Substitutions in a nanobody against an HSF-type DNA-binding domain

The target was an HSF-type DNA-binding domain-containing protein from Neognathae.

Target sequence, possibly one domain of the protein: MREVPALPRGPAAPAAPSPVPGFLAKLWALLEDPDSDDVICWSRNGENFCILDEQRFAKELLPKYFKHNNISSFIRQLNMYGFRKVIALENGIITAEKSSVIEFQHPFFKQGKAHLLENIKRKV

Starting nanobody, numbered sequentially along the chain: DVQLQESGGGLVQAGGSLRLSCAASGSILSMFLIGWWRQAPGKEREFVARILGNGRIKLADSVKGRFTISIDSAENTLALQMNRLKPEDTAVYYCFAIRYGRYWGQGTQVTVSS

Predicted structure:
Amino acid sequence: MREVPALPRGPAAPAAPSPVPGFLAKLWALLEDPDSDDVICWSRNGENFCILDEQRFAKELLPKYFKHNNISSFIRQLNMYGFRKVIALENGIITAEKSSVIEFQHPFFKQGKAHLLENIKRKV
Amino acid sequence: DVQLQESGGGLVQAGGSLRLSCAASGSILSMFLIGWWRQAPGKEREFVARILGNGRIKLADSVKGRFTISIDSAENTLALQMNRLKPEDTAVYYCFAIRYGRYWGQGTQVTVSS
Repeated sequence: MREVPALPRGPAAPAAPSPVPGFLAKLWALLEDPDSDDVICWSRNGENFCILDEQRFAKELLPKYFKHNNISSFIRQLNMYGFRKVIALENGIITAEKSSVIEFQHPFFKQGKAHLLENIKRKV
Repeated sequence: DVQLQESGGGLVQAGGSLRLSCAASGSILSMFLIGWWRQAPGKEREFVARILGNGRIKLADSVKGRFTISIDSAENTLALQMNRLKPEDTAVYYCFAIRYGRYWGQGTQVTVSS
């Protein structure tokens, strides 16, 4: 039985496909882009992200990154990946429903910690 | 509810400097965004500079290299240092903040004469 050596492949193959879903990769790219900062940005401590201008987010950024302009669909995707809306109180009154700012949190979605993104799983 | 009060405006010759201050009734460090907009007579209000809650600063191209924005957390004030002022910088300068709502100050007049 004659062994034929395998032909060497070219340069090292690209890294294995990222385990990070496209939705999360796009969301991360948005938050790291300084040009988006007036519309969507990290919170002060980097633990949360904030949509500062819902209308501009839906009109300007959603079509560019996600190919739609529907913020409800975007929020549904956040829920599917286990993000939780941050509830704010002002003078003992919940302000999140009347707020011009939408804030979300996930234990594995934090500024400067891209290596944690692979731990975020889509709900079944 | 956030109340914003500007101060430090006035008349200055071209090439001079002014420092604007904005006092806030709530903690400035709790704002998602705080900054300065300005409005010249007959023109729309325009962006000058802002600081995000995460510390990122942005300045309008027309003021880069001349204006500096900062927060004094001990005094709970936002500052705008304006150097090398030009007549085109003449405007009412407004402090603006985002917390759970959007809040404007009443404005302070800056007039730059030749």

All structures and effects on binding were a prediction model's estimates, presumably reasonable but never measured.

The first variant changed G to R at position 53 in the binder's CDR2 and Y to L at position 100 in CDR3. It came out far behind the starting design in the prediction. G53 had made a backbone hydrogen bond to target R44, while Y100 had rested against target A88 and T95 and paired its backbone with target S100. The variant could not be placed reliably, leaving the cause open. The starting design remained the template, the best design so far and the basis for the next substitutions.

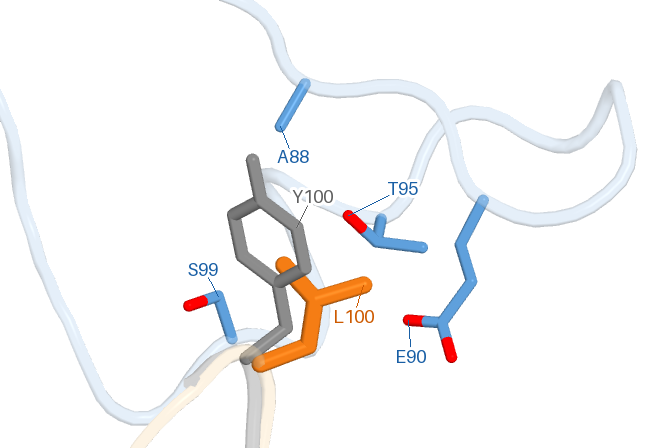
Y to L at position 100, laid onto the earlier pose near target A88, E90, T95 and S99, with the old side chain gray, the new one orange and target residues blue. Each close-up shows one of several predicted models, with close polar atoms joined by dashes; the text goes by what most predictions agree on, which may be fewer bonds.

Changing L to Y at position 52 and G to V at position 53, both in CDR2, was predicted to diminish binding sharply. Binder L52 had lain against target D37 and C41, next to the bond from G53 to target R44. No dependable pose emerged. Both substitutions added bulk, which may have crowded a loop lying close to the target.

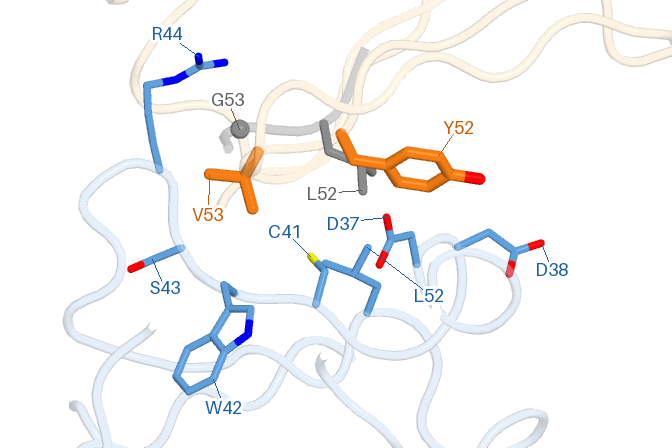
L to Y at position 52 and G to V at position 53, near target D37, C41 and R44.

With L to Q at position 29 in CDR1 and G to S at position 53, the design fell far behind in the prediction. Both original residues had engaged target R44, and their replacements gave no trustworthy arrangement. Serine is small, so the loop may have needed the backbone freedom of glycine, although losing the leucine could also have mattered.

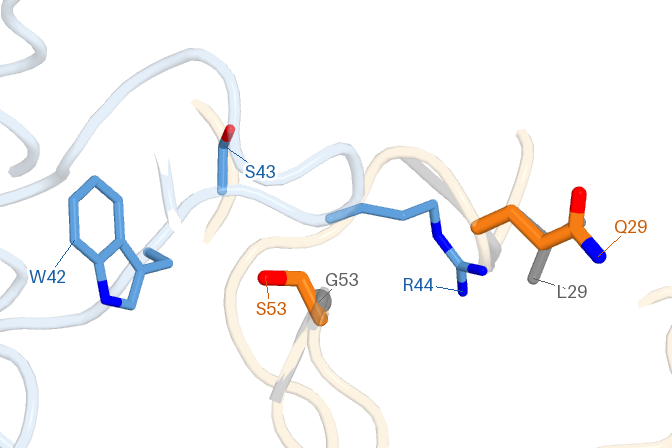
G to S at position 53 and L to Q at position 29, beside target W42, S43 and R44.

The next variant combined F to W at position 32 in CDR1 with G to S at position 101 in CDR3, and came out ahead in the prediction. F32 had contacted target C50, L52, V101 and E103. W32 gave up V101 but kept the others and reached target C41, S43 and F49. Binder I98 also settled against target L52, while binder L52 lost target C41. Position 101 only grazed target S100 before and after. The larger indole plausibly covered the target's strands better, though its effect was not isolated. Both substitutions entered the template.

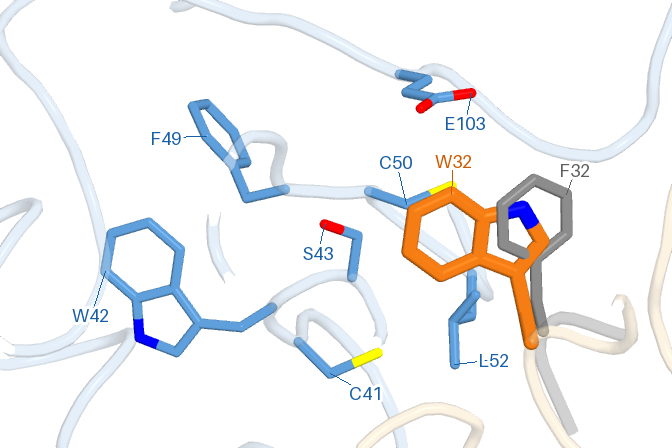
F to W at position 32, among target C41, S43, F49, C50, L52 and E103.

Substituting W to F at position 32 and I to V at position 98 in CDR3 was predicted to diminish binding greatly. W32 and I98 had both leaned on target L52. Shrinking them together may have undermined a shared hydrophobic patch, but there was no reliable pose to confirm this.

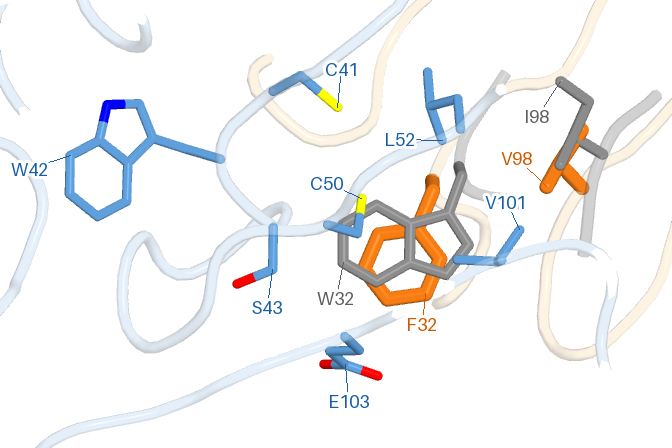
W to F at position 32 and I to V at position 98, near target C50, L52, V101 and E103.

Pairing W to F at position 32 with N to D at position 54 in CDR2 put the variant far behind in the prediction. It had no convincing placement. In the template, N54 had only brushed target W42, S43 and R44. Either the new negative charge or the loss of the broad indole contact could have been responsible.

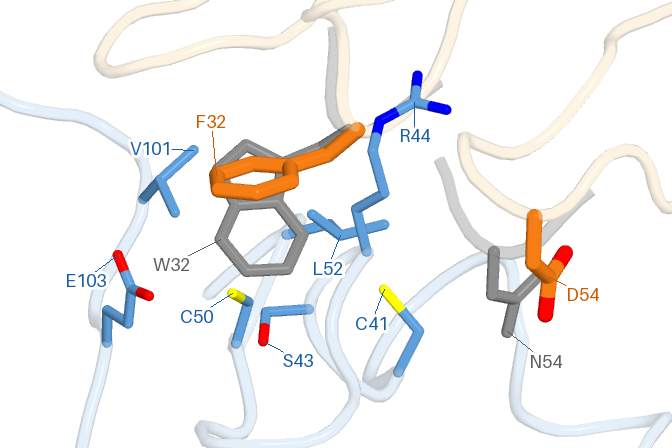
W to F at position 32 and N to D at position 54, near target S43, R44, C50 and L52.

L to R at position 52, together with I to L at position 98, was predicted to diminish binding substantially. Binder L52 had simply touched target D37. R52 formed a salt bridge with it, hydrogen-bonded to its backbone and reached target C41 and L52. L98 kept target L52 and added V101, and binder Y103 gained a hydrogen bond to target E90. These seemingly favorable contacts did not explain the result.

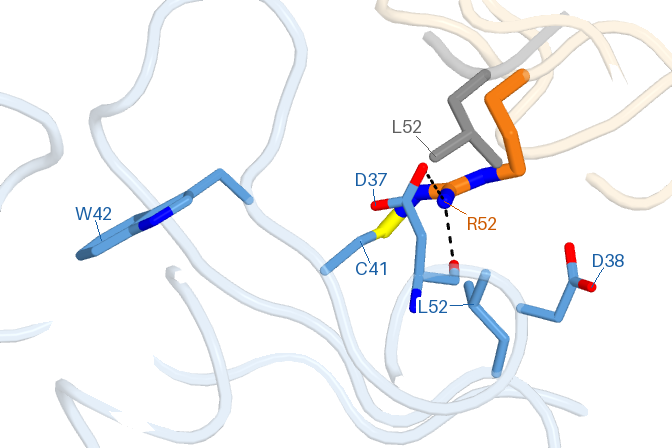
L to R at position 52, beside target D37, D38, C41, W42 and L52.

A variant with G to W at position 53 and N to Q at position 54 finished far behind in the prediction. The original pair had run along target W42 to R44, with G53 bonding to R44. The larger pair yielded no credible pose, consistent with a turn that needed glycine.

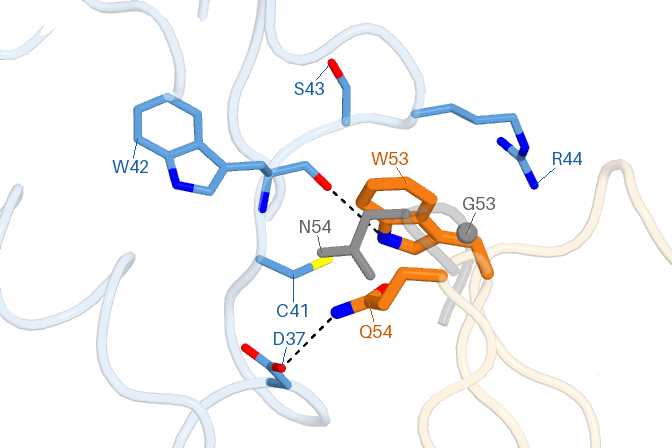
G to W at position 53 and N to Q at position 54, near target W42, S43 and R44.

For L to A at position 29 with G to K at position 53, the prediction was greatly diminished binding. Both sites had contacted target R44, and the new complex was too uncertain to interpret. Lysine might have repelled that arginine, but neutral replacements at 53 had also fared badly, making loss of glycine the simpler inference.

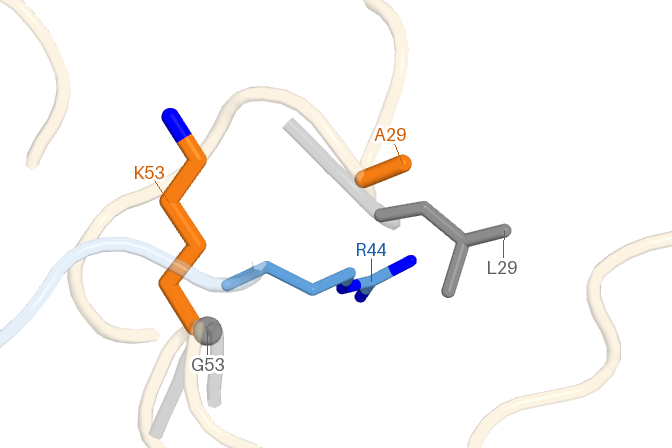
G to K at position 53 and L to A at position 29, beside target R44.

Combining L to D at position 29 with W to F at position 32 left the design far behind in the prediction. Aspartate could in principle have paired with target R44, where leucine had rested, but no reliable pose showed this. The variant shared the loss of W32 with earlier ones that could not be placed.

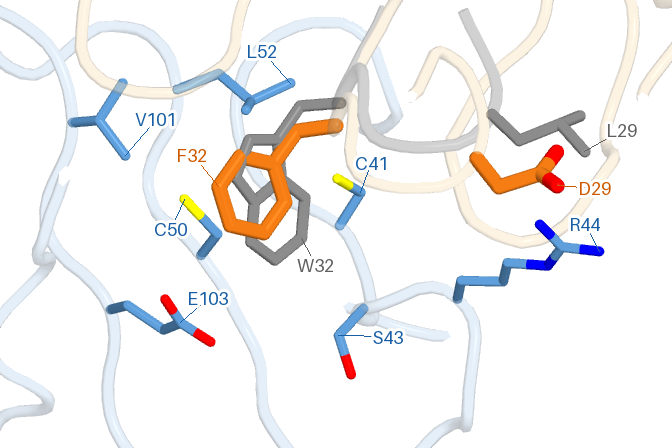
W to F at position 32 and L to D at position 29, near target R44, C50, L52 and E103.

W to G at position 32 and L to I at position 33, neighbors in CDR1, were predicted to diminish binding severely. L33 had only skimmed target D38 and L52, whereas W32 had covered a wide patch. No clear binding mode remained. Removing the whole aromatic side chain seemed the likelier cause, though the two were not tested apart.

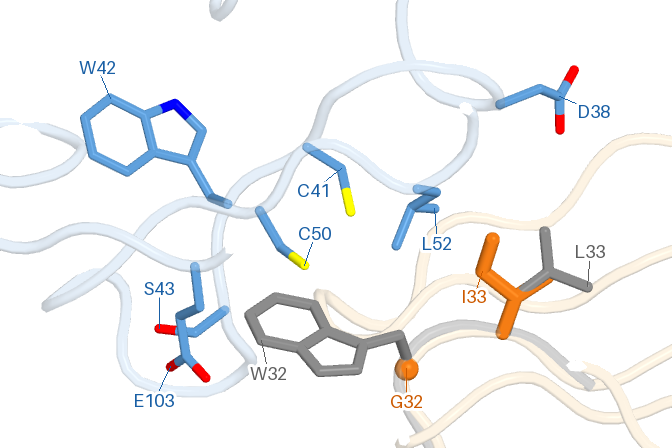
W to G at position 32 and L to I at position 33, laid onto the earlier pose near target D38, C41, C50 and L52.

Changing L to D at position 29 and L to I at position 52 was predicted to boost binding. D29 stayed against target R44 and added a salt bridge and a backbone hydrogen bond to it. I52 kept target D37 and recovered C41. Binder W32, L33 and R56 gained contact with target W42, L52 and P34, respectively. Charge pairing, a better fit of the beta-branched side chain, or both could have helped. This variant became the template.

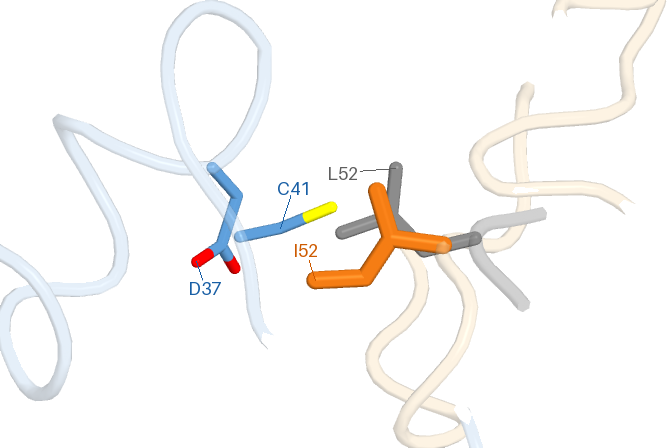
L to I at position 52, against target D37 and C41.

The variant carrying S to T at position 30 in CDR1 and W to F at position 32 came out behind in the prediction. Neither residue at 30 made lasting contact with the target. F32 held much of the tryptophan's patch but lost target W42 and F49, suggesting that the smaller ring fitted less fully.

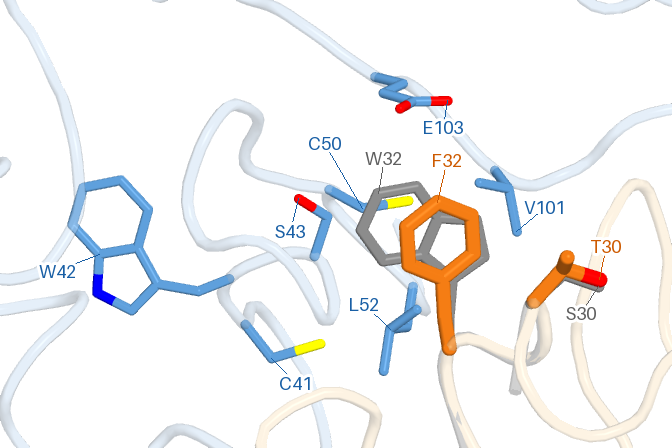
W to F at position 32 and S to T at position 30, with target C41, W42, C50 and L52.

W to F at position 32 with L to E at position 33 was predicted to diminish binding markedly. F32 lost target F49. L33 had lain on target L52, whereas E33 put a negative charge near target D38, probably causing repulsion. Binder I52 lost target C41 and binder R102 lost its salt bridge to target D53, although binder R99 gained one to target E103.

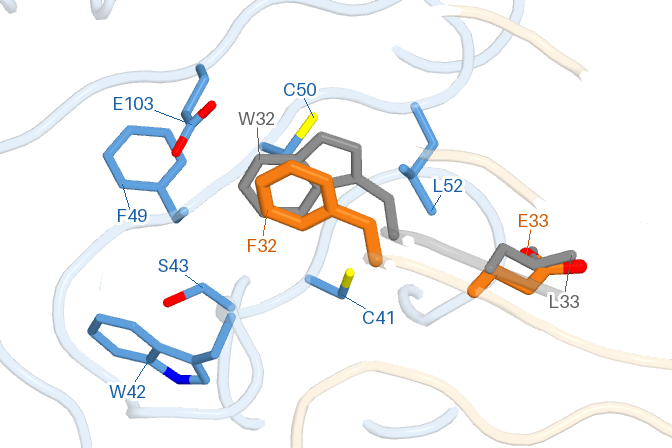
W to F at position 32 and L to E at position 33, near target C41, F49, L52 and E103.

When W to F at position 32 accompanied G to D at position 55 in CDR2, the variant landed far behind in the prediction. F32 lost target W42 and F49, and binder L33 and R56 lost target L52 and P34, respectively, while binder N54 gained a hydrogen bond to target R44. Position 55 had no persistent contact in either form, so any harm there may have come through loop shape.

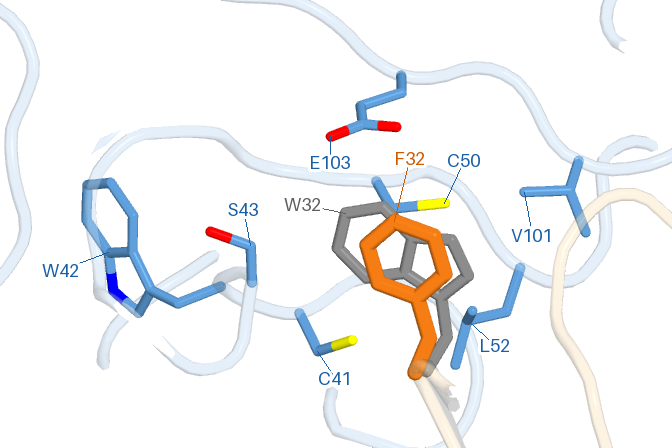
W to F at position 32, among target C41, W42, S43, C50, L52 and E103.

W to F at position 32 and I to V at position 98, now made on the newer template, were predicted to diminish binding strongly. F32 no longer reached target W42 or F49. V98 kept target L52 and added V101, and binder R99 formed a salt bridge with target E103. These gains apparently did not make up for the smaller side chains.

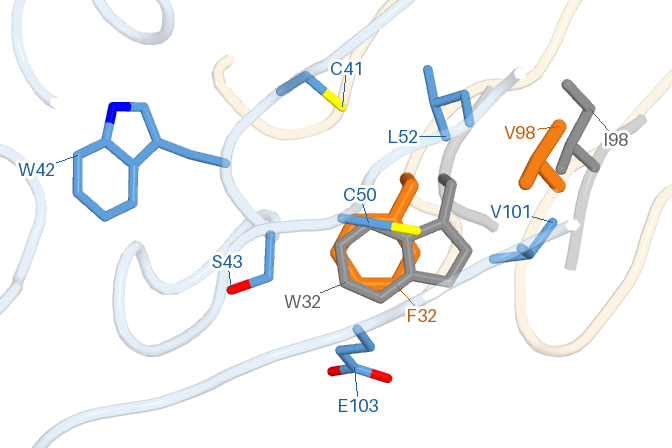
W to F at position 32 and I to V at position 98, near target W42, L52, V101 and E103.

With D to A at position 29 and I to V at position 52, the design came out ahead in the prediction. A29 gave up the salt bridge and hydrogen bond to target R44 and hardly reached it. V52 retained target D37 and C41, though W32 lost C41. Along CDR2, G53 gained a backbone-to-backbone hydrogen bond with target R44, N54 settled against target W42, and R56 bonded to the backbone of target L31. The smaller side chains may have let this loop sit closer. Both were carried into the template.

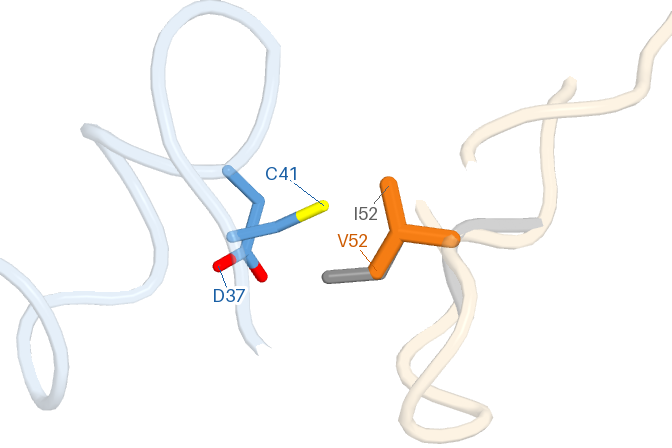
I to V at position 52, against target D37 and C41.

Substituting W to F at position 32 and V to I at position 52 was predicted to diminish binding steeply. F32 lost target W42, S43 and F49 and picked up V101. I52 touched the same residues as valine, yet the newly gained contacts of binder G53, N54 and R56 disappeared. Either substitution could have disturbed the seating of CDR2.

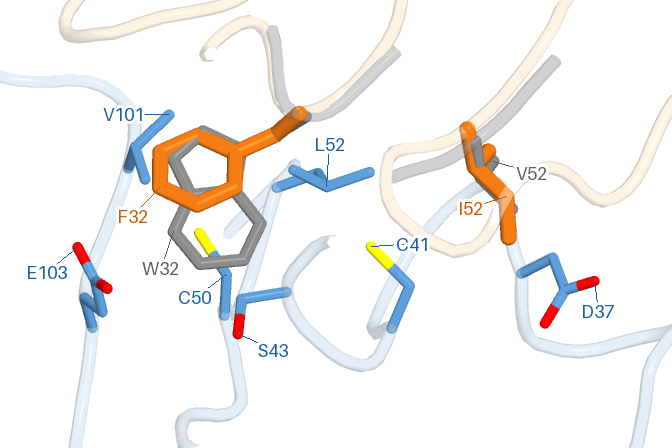
W to F at position 32 and V to I at position 52, near target D37, C41, C50 and V101.

A to D at position 29 with I to V at position 98 came out behind in the prediction. D29 restored the salt bridge to target R44, but V98 only grazed target L52 and V101, where isoleucine had rested firmly on L52. Looser hydrophobic packing may have outweighed any benefit from the charge pair.

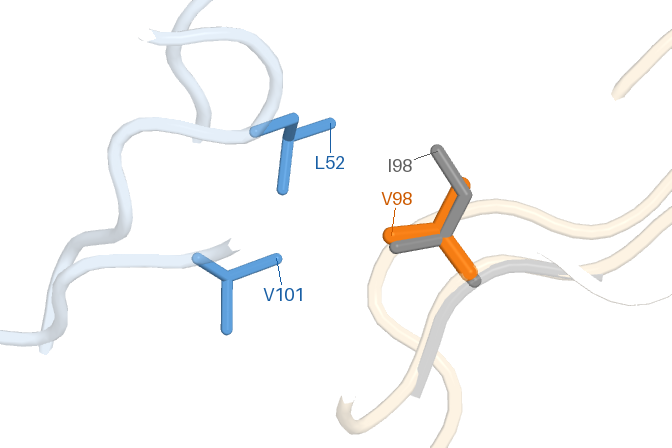
I to V at position 98, beside target L52 and V101.

The best design was the template carrying L to A at position 29, F to W at position 32, L to V at position 52 and G to S at position 101. It came out far ahead of the start in the prediction, with moderate confidence in its modelled interface.

Final sequence: DVQLQESGGGLVQAGGSLRLSCAASGSIASMWLIGWWRQAPGKEREFVARIVGNGRIKLADSVKGRFTISIDSAENTLALQMNRLKPEDTAVYYCFAIRYSRYWGQGTQVTVSS

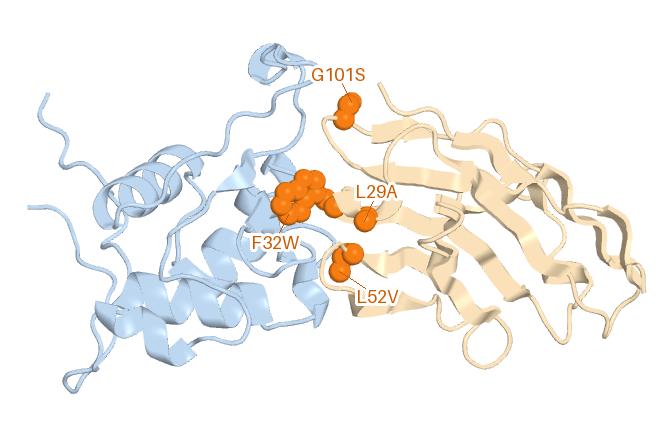
The whole final complex, with the target pale blue, the binder pale orange and side chains that differ from the start as orange spheres.

The predictions favored a large aromatic, tryptophan, at binder position 32, spread over target W42, S43, F49, C50, L52 and E103, with hydrophobic binder L33 and I98 also meeting target L52. In CDR2 they favored a compact branched residue at 52, against target D37 and C41, followed by glycine at 53 for the backbone approach to target R44. Alanine sufficed at binder position 29, where a salt bridge was dispensable. Around this center, binder R50 and K58 paired with target D38, R56 with target D37 and R102 with target D53, suggesting that these untested positive charges were worth keeping. Binder Y100 lay against target A88 and E90 and hydrogen-bonded to target L89, S99 and S100.

The predictions disfavored variants with a smaller residue at binder position 32 or 98, any tested replacement of G53, tyrosine or arginine at 52, or an acid at 33 near target D38. Because every variant changed two positions, each single-position preference remained an inference.